Antibody Fv design against a Marinifilaceae DUF4406 protein

Target, a DUF4406 domain-containing protein: MKAKCYLSGPVSGRPSDMNAAQFAAAAIMAKDAFDVVNPTANISPDEEWAPAMIQCLQDLMGCEAILLLPGWIDSAGAKIERDFAERIGMRILKYEDLNPYLNECECDETLVYSGDYEACVMCGKVRKIETSKKAV

Starting Fv (heavy chain H:, light chain L:, each numbered sequentially): VH: QVQLKESGPGLVAPSQSLSITCTVSGFSLTRKSINWVRQPPGKGLEWLGMILFNGNTFYNSALKSRLSISKDNSKSQVFLKMNSLHTDDTARYYCARRHRIGLEYWGQGTTLTVSS VL: DIQMTQSPASLSASVGETVTITCRASGNAYAHVAWYQQKQGKSPQLLVYYVSNLADGVPSRFSGSGSGTQYSLKINSLQPEDFGSYYCQHDSSTTITFGGGTKLEIK

This is the structural model for those sequences.
């Protein structure tokens, strides 16, 4: 039975598709080693920050590891989750711990999409897809 | 110089199993994913599945029960296996490497004929 | 799963004409659409990715467009080397779906 791993990263103040893409890419990266808990999969986009944070901490408590996604350091929610996980002795992981080839990533191979956003499975970075505009 | 080359048995009887090998060069299977696509004679392209750089696999849902994709990173080889062949499985089989949302590099393909 | 319905299935046109091939997606396909050319006896070749971005080496007479459920490939000023088959493709990250194809015959 694989250990449960909670995905922790920025959510507030970002488009929901940006969050969905980044967390889905991280889930694909981590699923080989872990049973992944993706908190964005169960949160209503209408949920207030504090109730959503409570639900996330409840989900985190059920896990044996936390994976910190790119940009976590700038997220109040992710820092709360990381500090809690550290306090209770949970295993703390970064993307570098799962992908030994992170430094060679060109973000052009294994991409996950949600709406207008794409996320790289290899490095966990997310960006808006840029399409050429049609000339009239 | 990215290259992909498929090799397979050419002719197989119905109800038997297929095994096709994609040999790659110019890149590492630990960093790139490989897709399988087939094309029956005179017909269109059908995606079969893929294996990611980390070994995770995804399959065409209509064929999932009969397909298996695996790889050997050290030999730069990806394997497509298909069980319970029927004549409708006669096609040219390709492996291809994804670049963003497109399959940018393709092998030349190998023909499988399923005939008694 | 998003299905791509490609039309027309076949198309005849003269050198110098402009043609348009369309794909209708069964749901919003966003920017996750690519187009391929396949000349007879050859492997497919990527023409367009992200709806409208030309792959390297593709002539500027090719253009892609669309959003939502409607996507098109346009070929301006057809050349003799443009005949063959064309396919649209949707990428849902874990599933790839091709359109049925369009056979372009130069007359």
């Amino acid at each position: 039975m694989k250990a449960k791993c909670y995905l922790s990263g920025p959510v507030s103040g970002r488009p929901s598709d940006m969050n969905a893409a980044q967390f889905a890419a991280a889930a694909i990266m981590a699923k080989d080693a872990f049973d992944v808990v993706n908190p964005t999969a169960n949160i209503s986009p209408d949920e207030e920050w504090a109730p959503a944070m409570i639900q996330c901490l409840q989900d985190l408590m059920g896990c044996e590891a936390i994976l910190l996604l790119p940009g976590w350091i700038d997220s109040a929610g992710a820092k709360i989750e990381r500090d809690f996980a550290e306090r209770i002795g949970m295993r703390i992981l970064k993307y570098e711990d799962l992908n030994p080839y992170l430094n060679e990533c060109e973000c052009d191979e294994t991409l996950v999409y949600s709406g207008d956003y794409e996320a790289c499975v290899m490095c966990g970075k997310v960006r808006k897809i840029e399409t050429s505009k049609k000339a009239v | 110089q990215v290259q992909l080359k498929e090799s397979g048995p050419g002719l197989v009887a119905p109800s038997q199993s297929l095994s096709i090998t994609c040999t790659v060069s110019g890149f590492s299977l630990t960093r790139k994913s490989i897709n399988w696509v087939r094309q029956p004679p005179g017909k269109g392209l059908e995606w079969l599945g893929m294996i990611l750089f980390n070994g995770n696999t995804f399959y065409n849902s209509a064929l999932k029960s009969r397909l298996s994709i695996s790889k050997d990173n050290s030999k730069s080889q990806v394997f497509l296996k298909m069980n319970s062949l029927h004549t409708d499985d006669t096609a040219r089989y390709y492996c291809a490497r994804r670049h963003r949302i497109g399959l940018e590099y393709w092998g030349q393909g190998t023909t499988l004929t399923v005939s008694s | 799963d998003i299905q791509m319905t490609q039309s027309p299935a076949s198309l005849s046109a003269s050198v110098g004409e402009t043609v348009t091939i369309t794909c209708r997606a069964s749901g919003n396909a966003y920017a996750h659409v690519a187009w391929y050319q396949q000349k007879q006896g050859k492997s497919p070749q990527l023409l367009v990715y992200y709806v409208s971005n030309l792959a390297d080496g593709v002539p500027s007479r090719f253009s892609g467009s669309g959003s939502g459920t409607q996507y098109s490939l346009k070929i301006n000023s057809l050349q003799p080397e443009d005949f063959g088959s064309y396919y649209c493709q949707h990428d849902s990250s874990t599933t790839i779906t091709f359109g049925g194809g369009t056979k372009l015959e130069i007359k």

All structures and effects below come from a structural model, so they are plausible predictions that no experiment has checked.

1. L:Y30->H with L:H32->Y, both in CDR-L1, is predicted to improve binding. Position 30 mostly lets go of target G115. The new tyrosine keeps the histidine's contacts with target Y113 and the G115 backbone, and adds packing against S114 and I129 and a hydrogen bond to the S114 backbone. Its longer reach probably outweighs the loss of the H:S33 hydrogen bond to target E109. This pair becomes the parent.

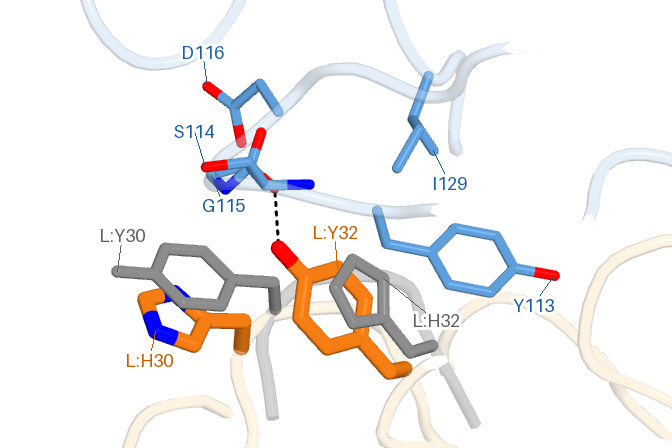
L:H32->Y and L:Y30->H near target Y113, G115 and I129, with old side chains gray, new ones orange and target residues blue. The close-ups each come from a single predicted structure, whose polar contacts are dashed; only those that persist from model to model count as bonds in the text.

2. H:F58->L plus L:N53->F ranks far lower. Position 58, in CDR-H2, only grazes the target either way. In CDR-L2, the asparagine hydrogen-bonds to the backbone of target E130 and S132, which phenylalanine's ring cannot do; it rests against K133 instead. New contacts with target A135 apparently fail to compensate, and the parent stays.

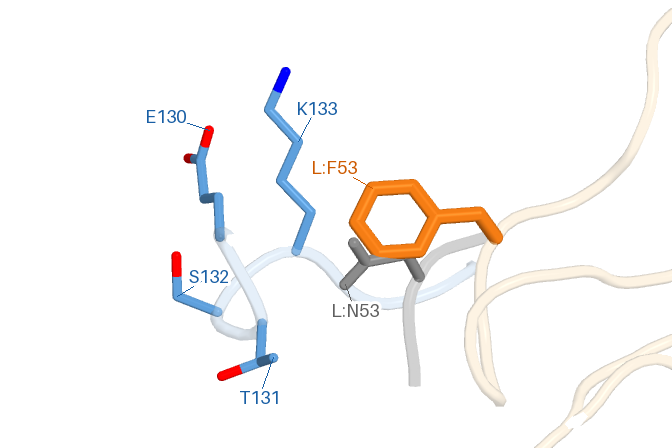
L:N53->F beside target E130 to K133.

3. With H:R98->K and H:I101->K in CDR-H3, predicted binding is stronger. Position 98 remains a marginal contact. H:K101 gives up the isoleucine's contacts with target Y113 for a salt bridge to E118, despite the positive R127 nearby, and H:S33 regains its bond to target E109. A cation plausibly suits this acidic patch. Both lysines are carried forward.

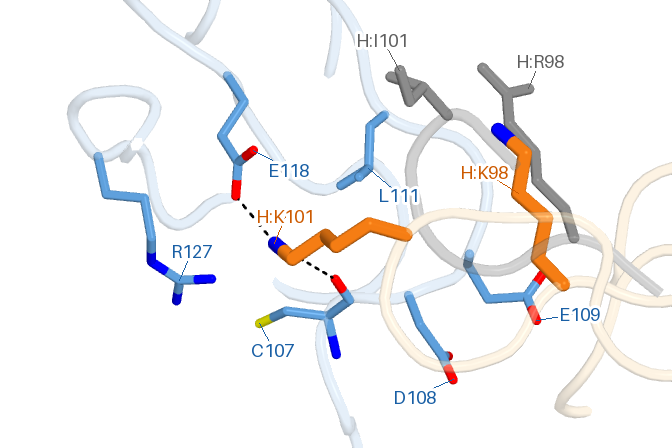
H:I101->K and H:R98->K near target E109, E118 and R127, with the old binder laid onto the new pose.

4. Combining H:K32->R, H:L52->E and L:S93->T is expected to hurt badly. The model cannot place this mutant reliably, so its contacts are unknown. In the parent, H:K32 (CDR-H1) pairs with target E106 and D108, H:L52 (CDR-H2) lies against T110, and L:S93 (CDR-L3) touches V112 and hydrogen-bonds to the Y113 backbone. Disturbing any of these could be responsible.

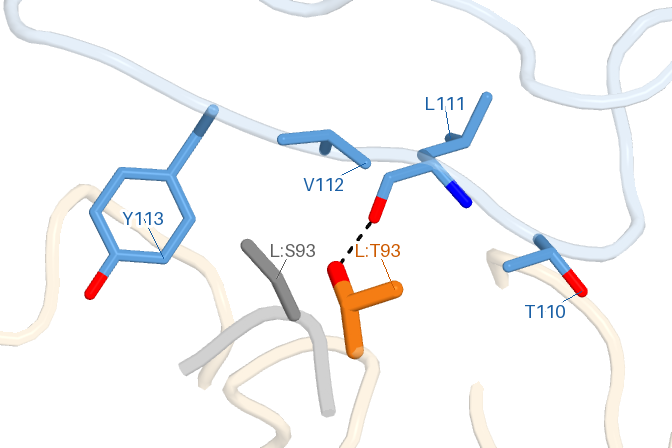
L:S93->T and target T110 to Y113.

5. For H:K98->R with H:H99->F, predicted binding is much weaker. Locally the CDR-H3 contacts grow: the restored arginine hydrogen-bonds to target T110, and the phenylalanine leans on D108. However, H:K32 loses its salt bridge to target E106, and L:Y32 loses its hold on G115 and I129. The bulkier pair may unsettle the surrounding loops, and neither is kept.

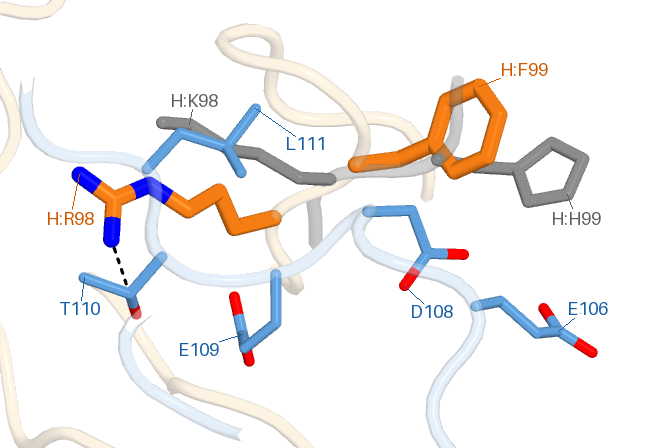
H:K98->R and H:H99->F near target D108, E109 and T110.

6. The mutant carrying H:N56->Y, H:K101->R and L:D91->E ranks lower than the parent. In CDR-H2, tyrosine drops the asparagine's hydrogen bond to the backbone of target I28. The arginine keeps the E118 salt bridge and also reaches C107 and L111, while position 91, in CDR-L3, still lies against Y113. L:N53 loses contact with target E130 and T131, so lost backbone bonds may explain the result.

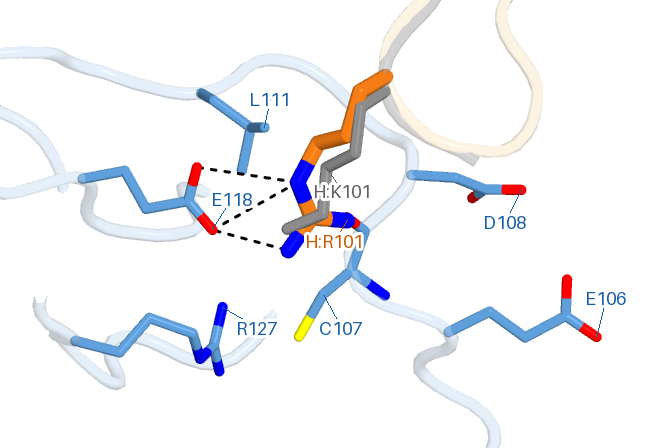
H:K101->R among target C107, L111, E118 and R127.

7. Together, H:F53->I, L:Y50->H and L:N53->Q are predicted to impair binding. The CDR-H2 phenylalanine covers hydrophobic target M29, V121 and M122, whereas isoleucine keeps only M122 and picks up Y101. In CDR-L2, the shorter histidine loses the tyrosine's hydrogen bond to target E118 and most of its packing, and the glutamine merely brushes S132. The pose also shifts, so the cost cannot be assigned to one edit.

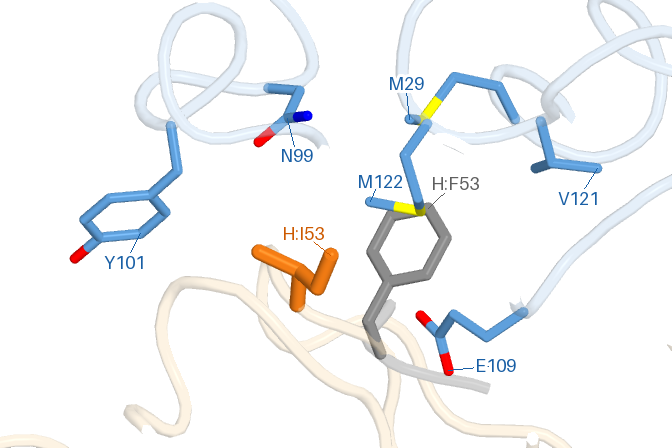
H:F53->I near target M29, Y101, V121 and M122.

8. A large drop in predicted binding follows H:N56->R, L:N53->L and L:S93->W. The arginine trades the bond to target I28 for a place beside the like-charged K31, and the leucine makes no lasting contact. Tryptophan spreads over target I28, T110, V112 and V121 but loses the Y113 backbone bond, and L:Y32 slips off G115 and I129. Added hydrophobic contact seems a poor substitute here.

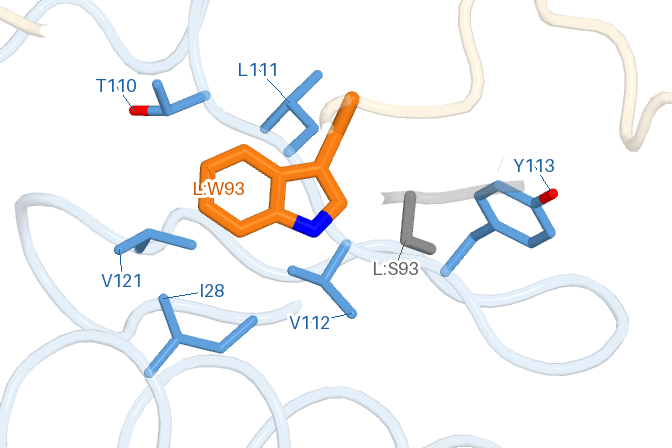
L:S93->W against target I28, T110, V112 and V121.

9. H:N56->Q with H:H99->F is expected to hurt. Glutamine, another amide, preserves the contacts with target I28 and K31, and position 99 stays at the fringe of E106 and D108. As in mutant 5, H:K32 loses its salt bridge to target E106, which casts suspicion on the phenylalanine they share.

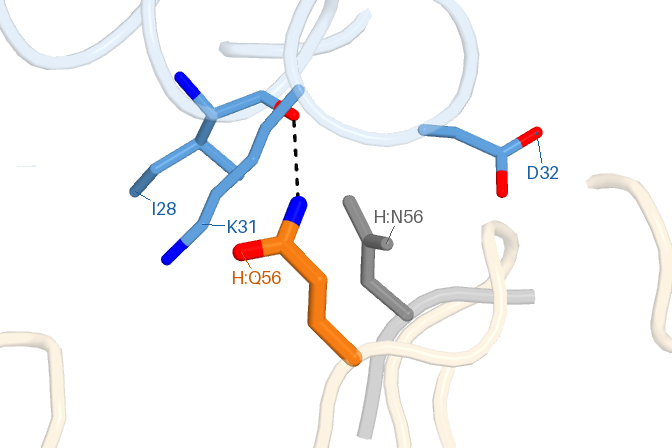
H:N56->Q beside target I28, K31 and D32.

10. Predicted binding weakens with H:T30->H and L:D91->E. The CDR-H1 histidine meets target Y101 more fully than threonine does, and the glutamate stays against Y113, so the edited sites offer no explanation. Farther off, L:S52 and L:N53 loosen their grip on target T131 and S132. CDR-L2 also slips in mutant 6, possibly through the shared glutamate.

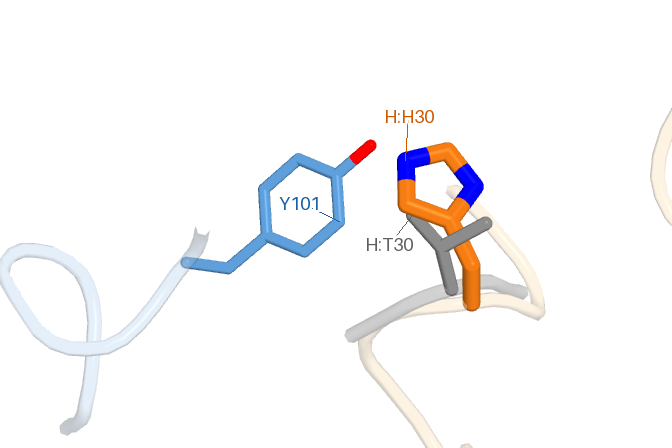
H:T30->H next to target Y101.

11. The pair H:R100->Y and L:S93->N ranks far below the parent. In CDR-H3, position 100 goes from skimming target D108 to a backbone-to-backbone hydrogen bond with it. The asparagine touches target V112 and Y113 but lacks the serine's backbone bond. L:Y50 also loses packing against target Y113 and E118, and L:S52 its bond to S132, suggesting a poorly seated light chain.

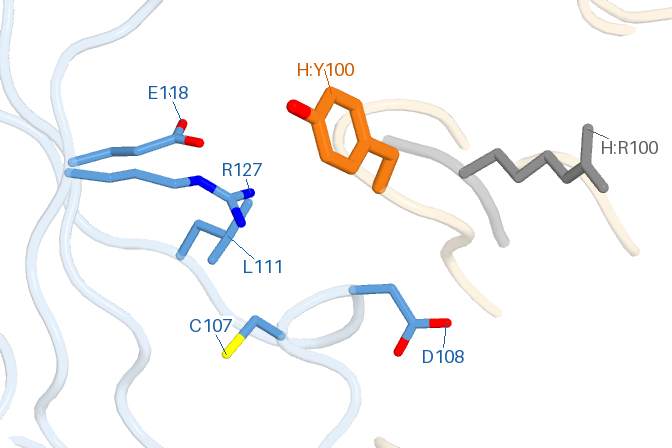
H:R100->Y near target D108, L111 and E118, with the old binder laid onto the new pose.

12. H:R100->Q and L:S93->E are predicted to impair binding greatly. Glutamine hardly reaches target D108, and glutamate keeps V112 but loses the Y113 backbone bond. The L:Y50 and L:S52 losses of mutant 11 recur. Both mutants remove the serine and a positive charge near an acidic loop, and either could matter.

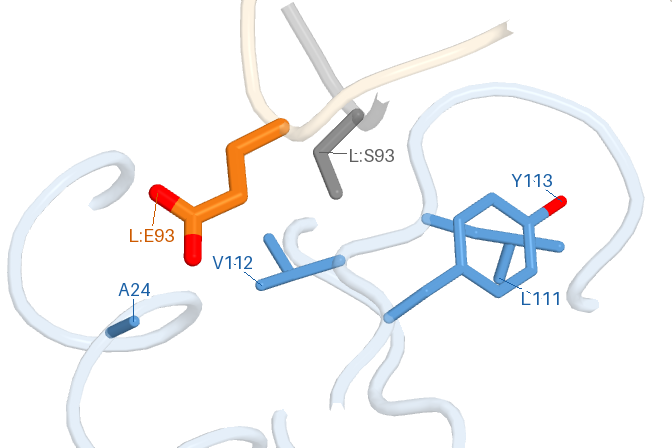
L:S93->E near target V112 and Y113.

13. The triple H:T30->D, H:R31->I and H:N56->Q is expected to help. In CDR-H1, aspartate hydrogen-bonds to target Y101, which threonine only grazes. Isoleucine gives up the arginine's salt bridge to E104 but still touches Y101 and E104 and adds the hydrophobic M122. The glutamine keeps the I28 backbone bond and now lies against that residue. Since mutant 9 also has this glutamine, CDR-H1 is the likelier source of the gain. All three edits join the parent.

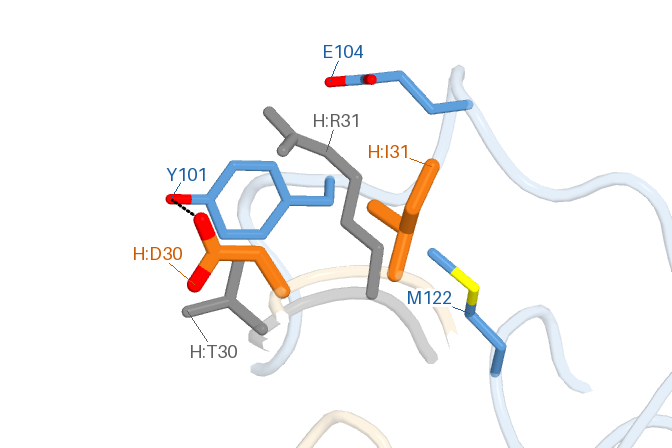
H:R31->I and H:T30->D by target Y101, E104 and M122.

14. With H:K32->R, H:N54->S and L:S93->R, the design ranks much lower. No dependable pose emerges, so contacts cannot explain it. The parent's H:N54, in CDR-H2, only skirts target I28, M29 and D32. The better-connected positions 32 and 93, also edited in mutant 4, are the more plausible causes.

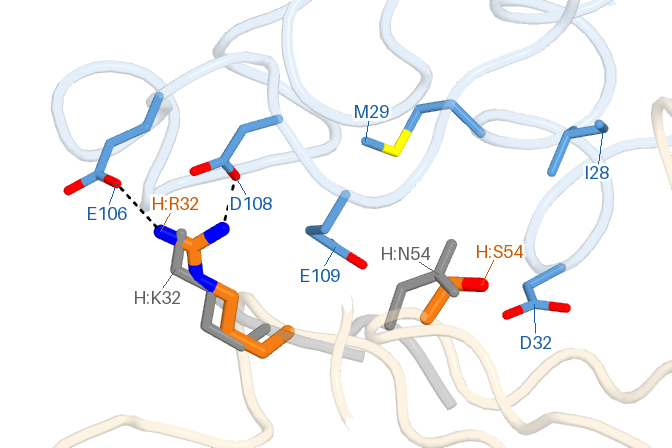
H:K32->R and H:N54->S with target I28, D32, E106 and D108.

15. H:L52->Q plus L:S52->L is predicted to weaken binding. Glutamine lies against target T110 just as leucine does. In CDR-L2, leucine replaces the serine's hydrogen bond to the target S132 backbone with packing against T131 and S132, while L:N53 loses T131. That trade probably suits this polar loop poorly, and the parent stands.

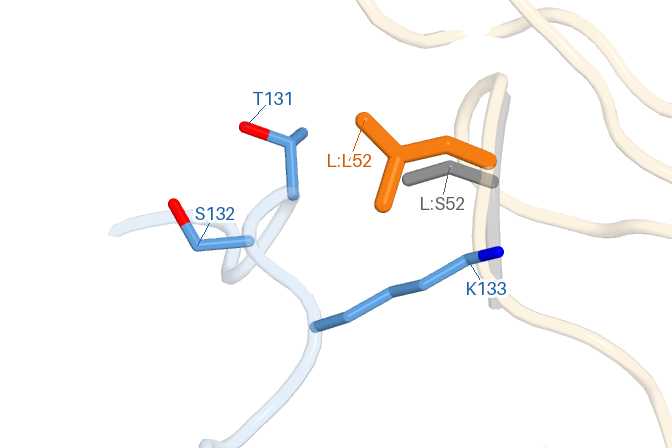
L:S52->L beside target T131, S132 and K133.

The best design is mutant 13, which has a confidently modelled interface and ranks far above the start. It carries H:T30->D, H:R31->I, H:N56->Q, H:R98->K, H:I101->K, L:Y30->H and L:H32->Y.

Final Fv: VH: QVQLKESGPGLVAPSQSLSITCTVSGFSLDIKSINWVRQPPGKGLEWLGMILFNGQTFYNSALKSRLSISKDNSKSQVFLKMNSLHTDDTARYYCARKHRKGLEYWGQGTTLTVSS VL: DIQMTQSPASLSASVGETVTITCRASGNAHAYVAWYQQKQGKSPQLLVYYVSNLADGVPSRFSGSGSGTQYSLKINSLQPEDFGSYYCQHDSSTTITFGGGTKLEIK

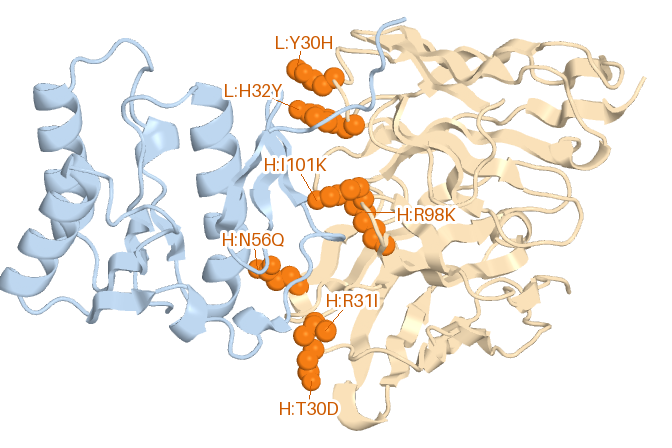
The final complex, with the target pale blue, the binder pale orange and side chains that differ from the start as orange spheres.

Edits always come in groups here, so preferences at single positions are inferences. On the heavy chain, the predictions favor lysines at H:32, facing the target's acidic E106 and D108, and at H:101, facing E118. They favor hydrophobic H:I31 and aromatic H:F53 around target M122, a hydrogen-bonding aspartate at H:30 for Y101, and an amide at H:56 for the I28 backbone.

On the light chain, they favor tyrosines at L:32 and L:50 against target Y113 and I129. Small polar side chains suit the exposed target backbone: L:S93 for Y113, and L:S52 and L:N53 for the E130 to S132 loop.

The predictions argue against exchanging those backbone bonds for bulk, and against a cation beside target K31, phenylalanine at H:99 or removing H:R100. Even conservative edits such as H:K32->R, L:D91->E and L:S93->T appear only in lower-ranking mutants, and every mutant that replaces L:S93 ranks far lower.